Biochemist: The site has acidic side chains along its strands and helices, interspersed with greasy patches and exposed backbone. How does a binder satisfy all those charges and still bury nonpolar surface?

Structural biologist: That is the problem posed by this bacterial HicB-like antitoxin domain, and the binder is a nanobody. Structures and outcomes all come from computer prediction, with nothing measured in a lab.

Biochemist: The target sequence is: MRVATTHRYVVVLKPTVYEDEVGYTVNVPSLPGCISEGDTVEEALDNAKEAIEAYLLSLKDRGLPIPPSDEVVTSLEVALREE

The starting nanobody is: QVQLQESGGGLVQAGGSLRLSCAAAGRTSSIKSMGWFRQAPGKEREFVGTMFFKFRKTYYADSVKGRFIISRDNAKNTVYLQMNSLKPEDTAVYYCAAPLKRGWNPLAIDYWGQGTQVTVSS

Predicted starting complex, target first:
Amino acid sequence: MRVATTHRYVVVLKPTVYEDEVGYTVNVPSLPGCISEGDTVEEALDNAKEAIEAYLLSLKDRGLPIPPSDEVVTSLEVALREE
Amino acid sequence: QVQLQESGGGLVQAGGSLRLSCAAAGRTSSIKSMGWFRQAPGKEREFVGTMFFKFRKTYYADSVKGRFIISRDNAKNTVYLQMNSLKPEDTAVYYCAAPLKRGWNPLAIDYWGQGTQVTVSS
Repeated sequence: MRVATTHRYVVVLKPTVYEDEVGYTVNVPSLPGCISEGDTVEEALDNAKEAIEAYLLSLKDRGLPIPPSDEVVTSLEVALREE
Repeated sequence: QVQLQESGGGLVQAGGSLRLSCAAAGRTSSIKSMGWFRQAPGKEREFVGTMFFKFRKTYYADSVKGRFIISRDNAKNTVYLQMNSLKPEDTAVYYCAAPLKRGWNPLAIDYWGQGTQVTVSS
């Protein structure tokens, strides 16, 4: 029994709207140009997973290193002054 | 299955405009996005921009953002690249590209056009 290597990437999910239809796009900061969409959050993430898998397979086939996901996600609180 | 054909390339002076077309034929209903790449002599093929058809969401490389506009006609078989404020650095063979899925992956494109030459003179 063989265990697949697991790779973890930060994804950025954004809602989008066109002609009263709502959808979602996903980009992968560590994988330039890796972009997906879907009608729901689940579908967009599933499509992004498929795109990431294809991206990594292409790198492997070319003998190129797999980029690590080294982004750090954090938040800052900012006070906006009224003027 | 799907054939992509670019047209509209040519010679243009710096600062000028040019519009490329990409016509898709065959089983086009499976195509959910189309985009453009370019390749200058001696360089690797470079992502230019893409449009996802359902929500008309576009993405552009930083080098062309604000100057190039991707659009699609209502027949849903042709995508355009409007290139404005052209620079000599935009000189390249431009390729239309389409993936089979709703995921865009510039390293694993399923369909390519034959390419059309754009030359921007100074």

Numbering is sequential along each chain, and each variant is built on and compared with the best design so far. Take F55S+Y59K, in CDR2. F55 lies against target T16, E21, V22 and G23, while Y59 hydrogen-bonds to target T25 and touches I35. What happens to the predicted favourability of binding?

Structural biologist: It goes down, and no reliable complex emerges. Losing two rings probably strips packing from the target's strands, though their shares can't be separated.

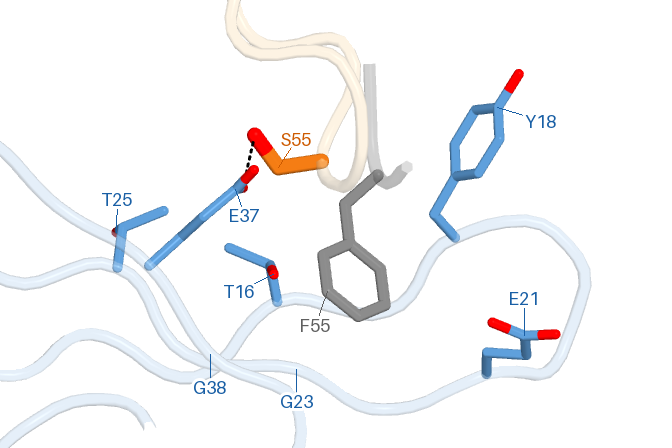
F55S near target T16, E21 and G23, with the old side chain gray, the new one orange and target residues blue. Only one of the repeated predictions is pictured each time, with dashes for its possible hydrogen bonds; the text counts only contacts that most of the models share.

Biochemist: F55L+P106W changes that phenylalanine and a CDR3 proline resting on target G33 and Y55. Does predicted binding go down?

Structural biologist: No, it stays level. L55 keeps target T16, E21 and G23, and W106 keeps G33. Leucine seems an adequate nonpolar substitute in this pairing.

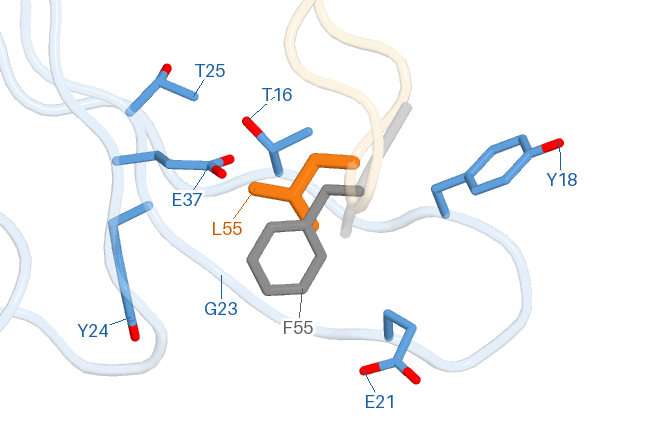
F55L beside target T16, E21 and G23.

Biochemist: In CDR3, R102 pairs backbones with target E37 and forms salt bridges to E37, D39 and E43. L107 contacts target Y55, L59 and R62. Claim: R102G+L107D is the better predicted binder. Agree?

Structural biologist: Disagree; it is predicted to bind worse, with no dependable pose. Removing a cation from the acids or putting a carboxylate on the greasy helix face could each be responsible.

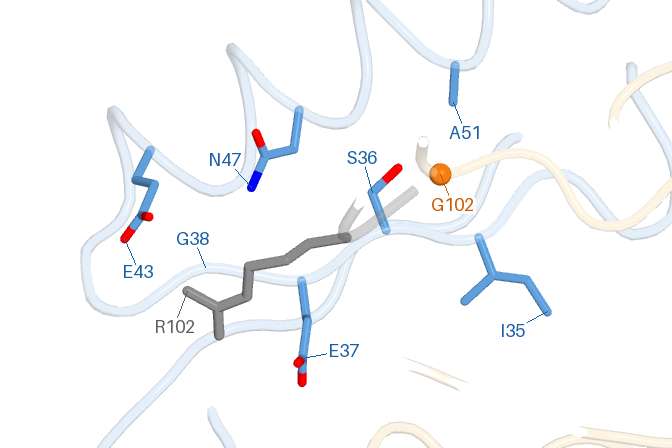
R102G, laid onto the earlier design's pose, near target E37, G38 and E43.

Biochemist: G103 only grazes target I35, S36 and A51. Would you expect G103R to loosen the hold?

Structural biologist: No, the modelled hold is about the same. R103 reaches target S36, E50 and A51, but its salt bridge to E50 replaces the one from binder K101, so the gain may cancel out.

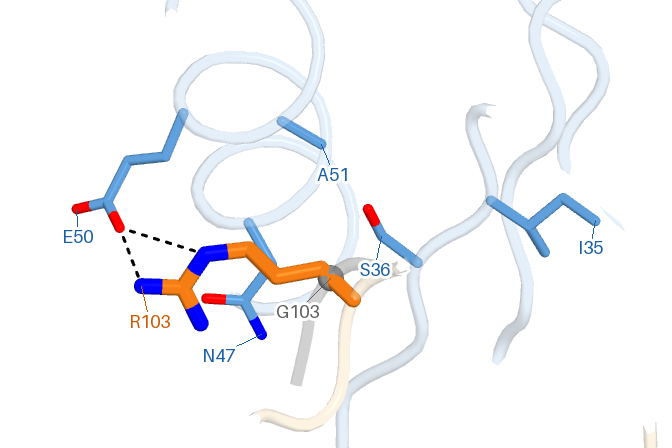
G103R near target S36, E50 and A51.

Biochemist: R102K+L107F revisits the arginine among the acids and the leucine on the helix. Is predicted binding gained or reduced?

Structural biologist: Neither. K102 still bridges target D39 and E43, though the backbone bond and bridge to E37 go. F107 adds target S58. Keeping the charge and the nonpolar character apparently suffices.

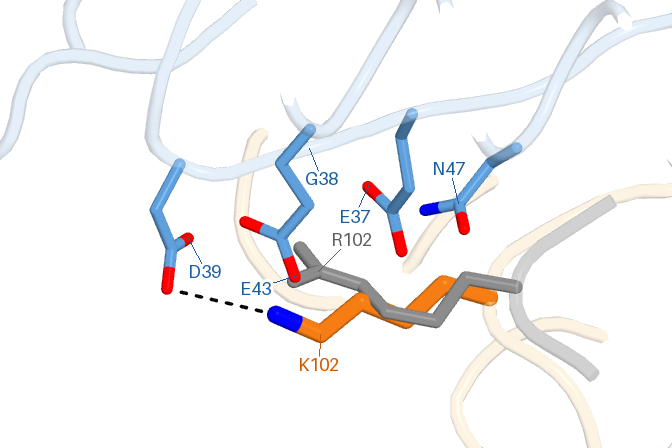
R102K among target E37, D39 and E43.

Biochemist: K101R+P106E changes the partner of target E50 and the proline on target G33 and Y55. Predicted gain, loss or wash?

Structural biologist: A wash. R101 keeps the salt bridge, while E106 leaves target Y55 and bonds backbone to backbone with G33, which may compensate.

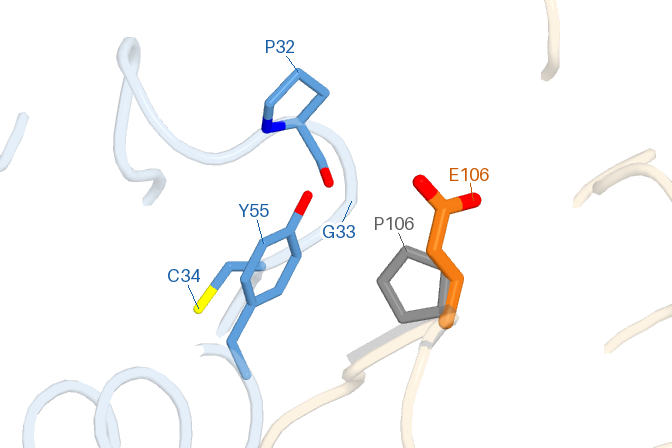
P106E near target G33 and Y55.

Biochemist: In S30I+L107Y, the CDR1 serine has no lasting target contact, and the leucine lies on target Y55, L59 and R62. How does predicted favourability respond?

Structural biologist: It goes up, so both mutations are carried forward. Y107 also covers target S58, and framework F47 meets target I35, while I30 stays off the interface. Broader helix coverage is plausible, but F107 reached the same residues in a variant with no gain, and neither mutation is tested alone.

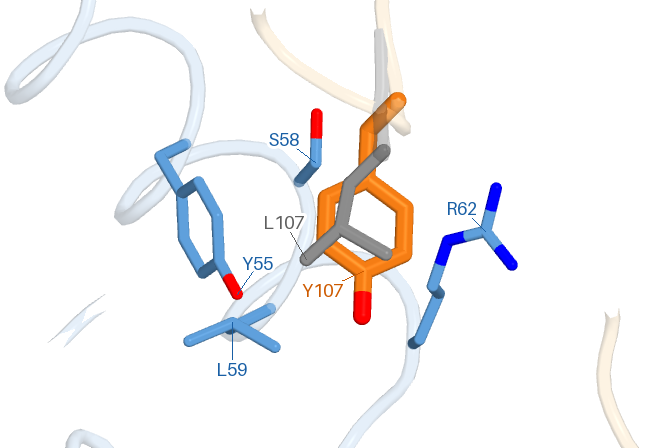
L107Y against target Y55, S58, L59 and R62.

Biochemist: K54, in CDR2, now bridges target E21 and D39. Does predicted binding go down with K54Y?

Structural biologist: Yes, and the complex can't be placed reliably. A neutral ring probably leaves those carboxylates without their counter-charge.

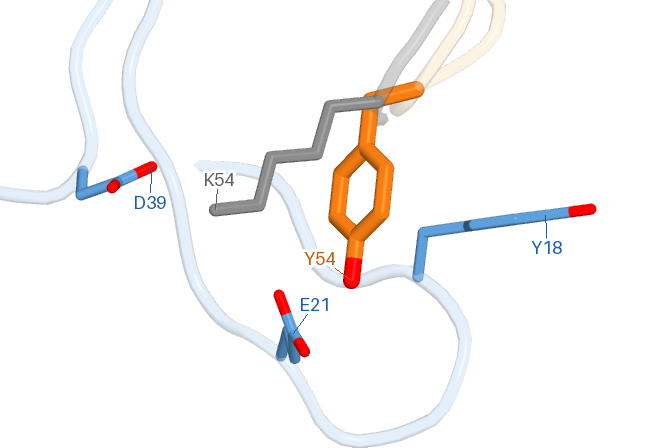
K54Y near target Y18, E21 and D39.

Biochemist: Y59 sits on target T25, N27 and I35, and R102 is still among the acids. Claim: Y59K+R102N improves predicted binding. Agree?

Structural biologist: Disagree; the prediction is far worse, with no trustworthy pose. Asparagine cannot form salt bridges and lysine lacks tyrosine's flat face, so both may contribute.

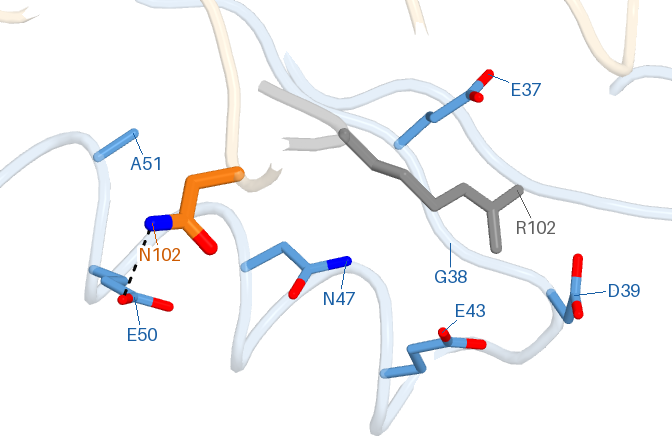
R102N near target E37, D39 and E43.

Biochemist: K32, in CDR1, just brushes target E37. Would you expect K32Y to loosen the hold?

Structural biologist: No, the computed hold is essentially unchanged. Y32 is equally peripheral, and contacts gained and lost elsewhere seem to balance.

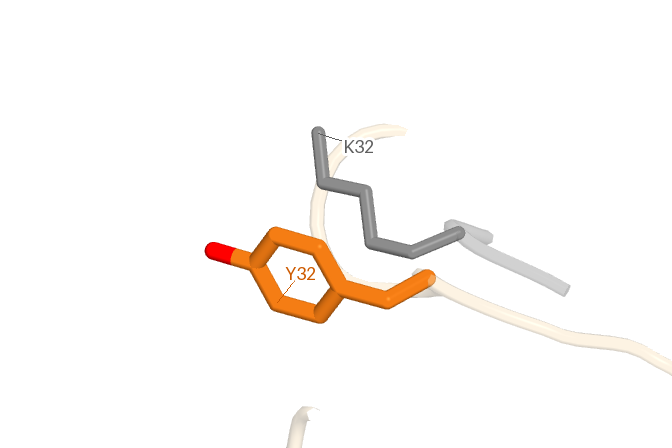
K32Y, with no target residue close enough to draw.

Biochemist: R102H alone alters the partner of target E37, D39 and E43. Is predicted binding gained or reduced?

Structural biologist: Reduced. H102 still touches target E37, but the salt bridges and backbone bond disappear. Histidine is shorter and mostly neutral, so, given that lysine was tolerated, the site appears to need a long cation.

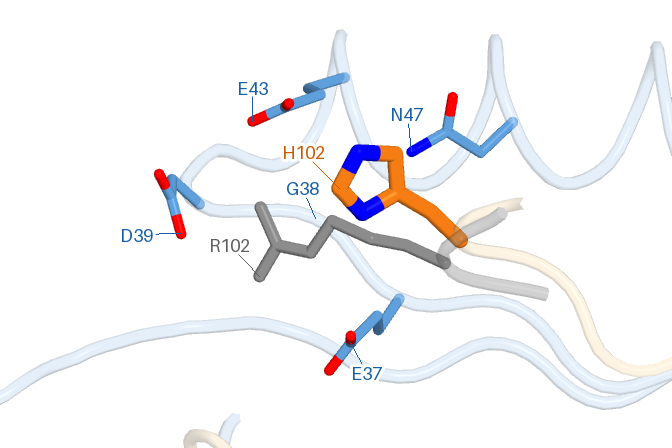
R102H near target E37, D39 and E43.

Biochemist: G103W replaces the glycine that skims target I35 and S36. Predicted gain, loss or wash?

Structural biologist: A large gain, and it is kept. W103 nestles against target S36, N47, E50, A51 and A54, hydrogen-bonding to E50. The rigid indole probably fills the space between strand and helix better than flexible arginine did, and it leaves binder K101 paired with E50.

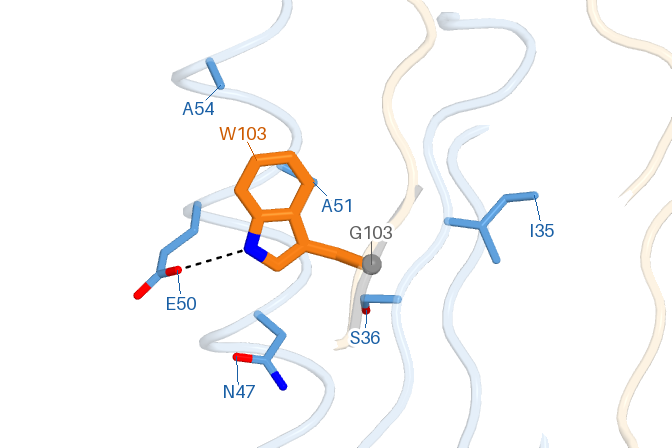
G103W amid target S36, N47, E50, A51 and A54.

Biochemist: S29, in CDR1, makes no persistent contact. What does S29D do to predicted favourability?

Structural biologist: It is largely unaffected. D29 also stays clear, presumably too far from the target's acids to be repelled.

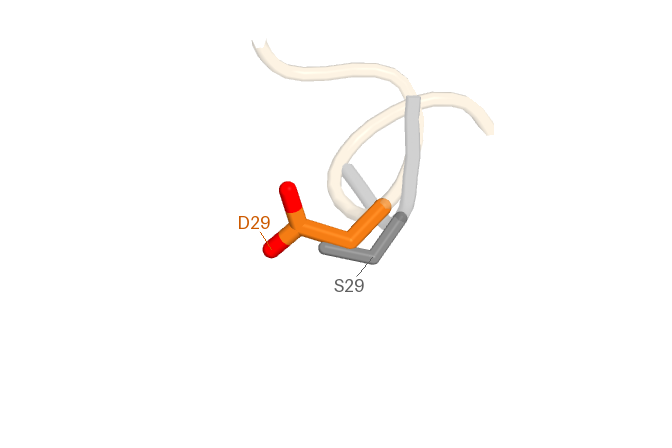
S29D, with no target residue within drawing range.

Biochemist: K54 now bridges only target D39. Does K54R lower predicted binding?

Structural biologist: No, it stays level. R54 reaches both target E21 and D39, which suggests that having a positive charge matters more than adding a bridge.

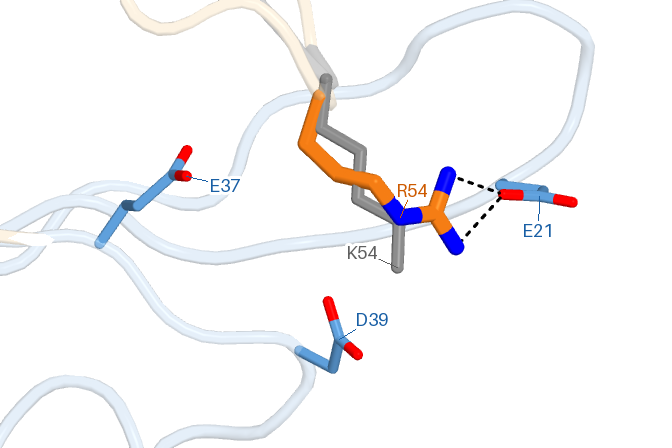
K54R near target E21, E37 and D39.

Biochemist: K57, in CDR2, leans on target T25. Claim: K57S is the better predicted binder. Agree?

Structural biologist: Agree, it is predicted to bind better and joins the best design so far. S57 touches target T16 and hydrogen-bonds to E37, and binder F55 reaches target D39, although binder Y59 lets go of target T25. A small hydroxyl may fit better here, and it removes a charge earlier modelled close to target K14.

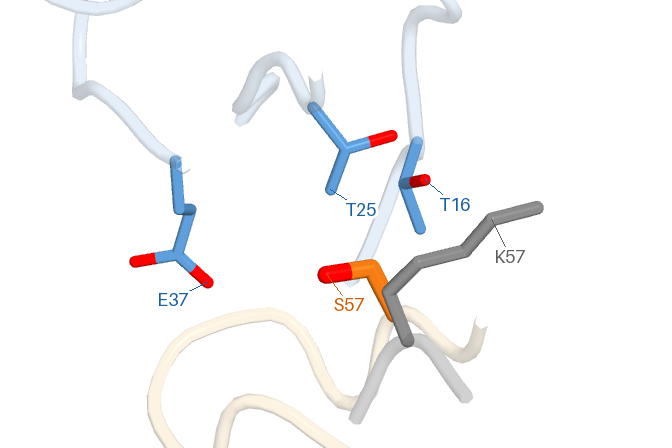
K57S near target T16, T25 and E37.

Biochemist: F52, in CDR2, lies across target I35, S36 and E37. Would you expect F52Y to loosen the hold?

Structural biologist: Yes, the modelled hold loosens. Y52 gains target T25 and a hydrogen bond to the I35 backbone, but it and binder W104 both stop packing on I35, and binder S57 loses target E37. The extra hydroxyl seems to disturb a snug fit.

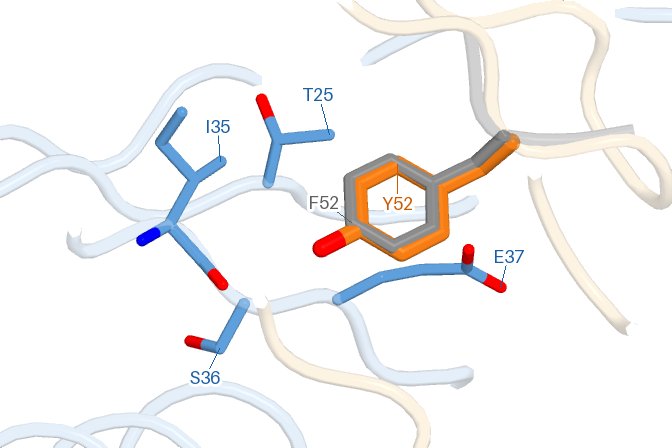
F52Y beside target T25, I35, S36 and E37.

Biochemist: F52L+W104Y changes that same ring and the CDR3 tryptophan that rests on target I35 and bonds to its backbone. Is predicted binding gained or reduced?

Structural biologist: Greatly reduced. L52 keeps its neighbours and Y104 keeps the backbone bond, but Y104 and binder F47 lose their packing on target I35. Smaller side chains may cover it poorly, though neither mutation can be singled out.

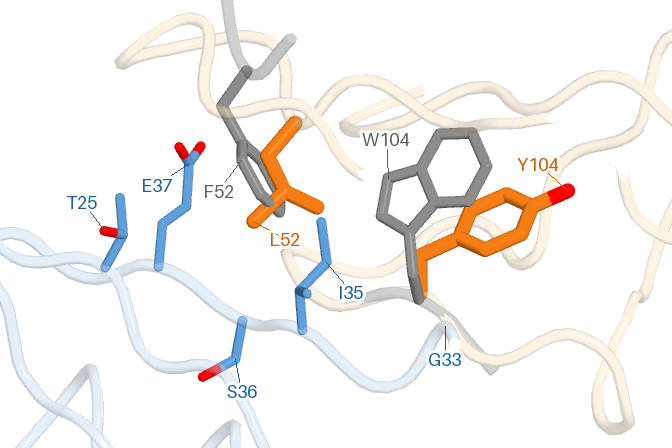
F52L+W104Y near target I35, S36 and E37.

Biochemist: Which design is best overall?

Structural biologist: The one with S30I+K57S+G103W+L107Y, which has a confidently modelled interface and is predicted to bind far better than the start.

Its sequence is: QVQLQESGGGLVQAGGSLRLSCAAAGRTSIIKSMGWFRQAPGKEREFVGTMFFKFRSTYYADSVKGRFIISRDNAKNTVYLQMNSLKPEDTAVYYCAAPLKRWWNPYAIDYWGQGTQVTVSS

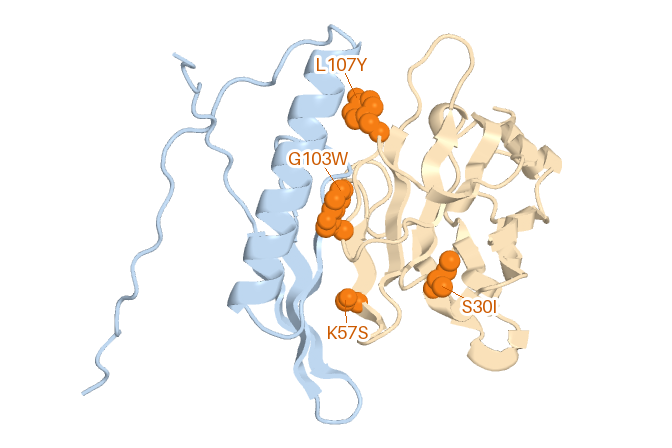
The final complex, with the target pale blue, the binder pale orange and side chains that differ from the start as orange spheres.

Biochemist: So what does this target want from a binder?

Structural biologist: The predictions favor long cations at binder positions 54 and 102, facing the acids around target D39, with K101 paired to target E50. They favor tryptophan at 103, between strand and helix, and a small serine at 57. Binder F47, F52, Y59 and W104 surround target I35, and the backbones of binder 102 and 104 pair with that strand. Binder 55 appears to suit a sizeable nonpolar side chain, and 107 a bulky one, tyrosine in the best design, on the target's helix.

They disfavor losing the charge at binder 54 or 102, adding a hydroxyl at 52, or shrinking 52 and 104 together. Serine at 55, lysine at 59 and aspartate at 107 are suspect, though seen only alongside other mutations. Binder 106 looks tolerant, and the CDR1 positions tried contribute little direct contact.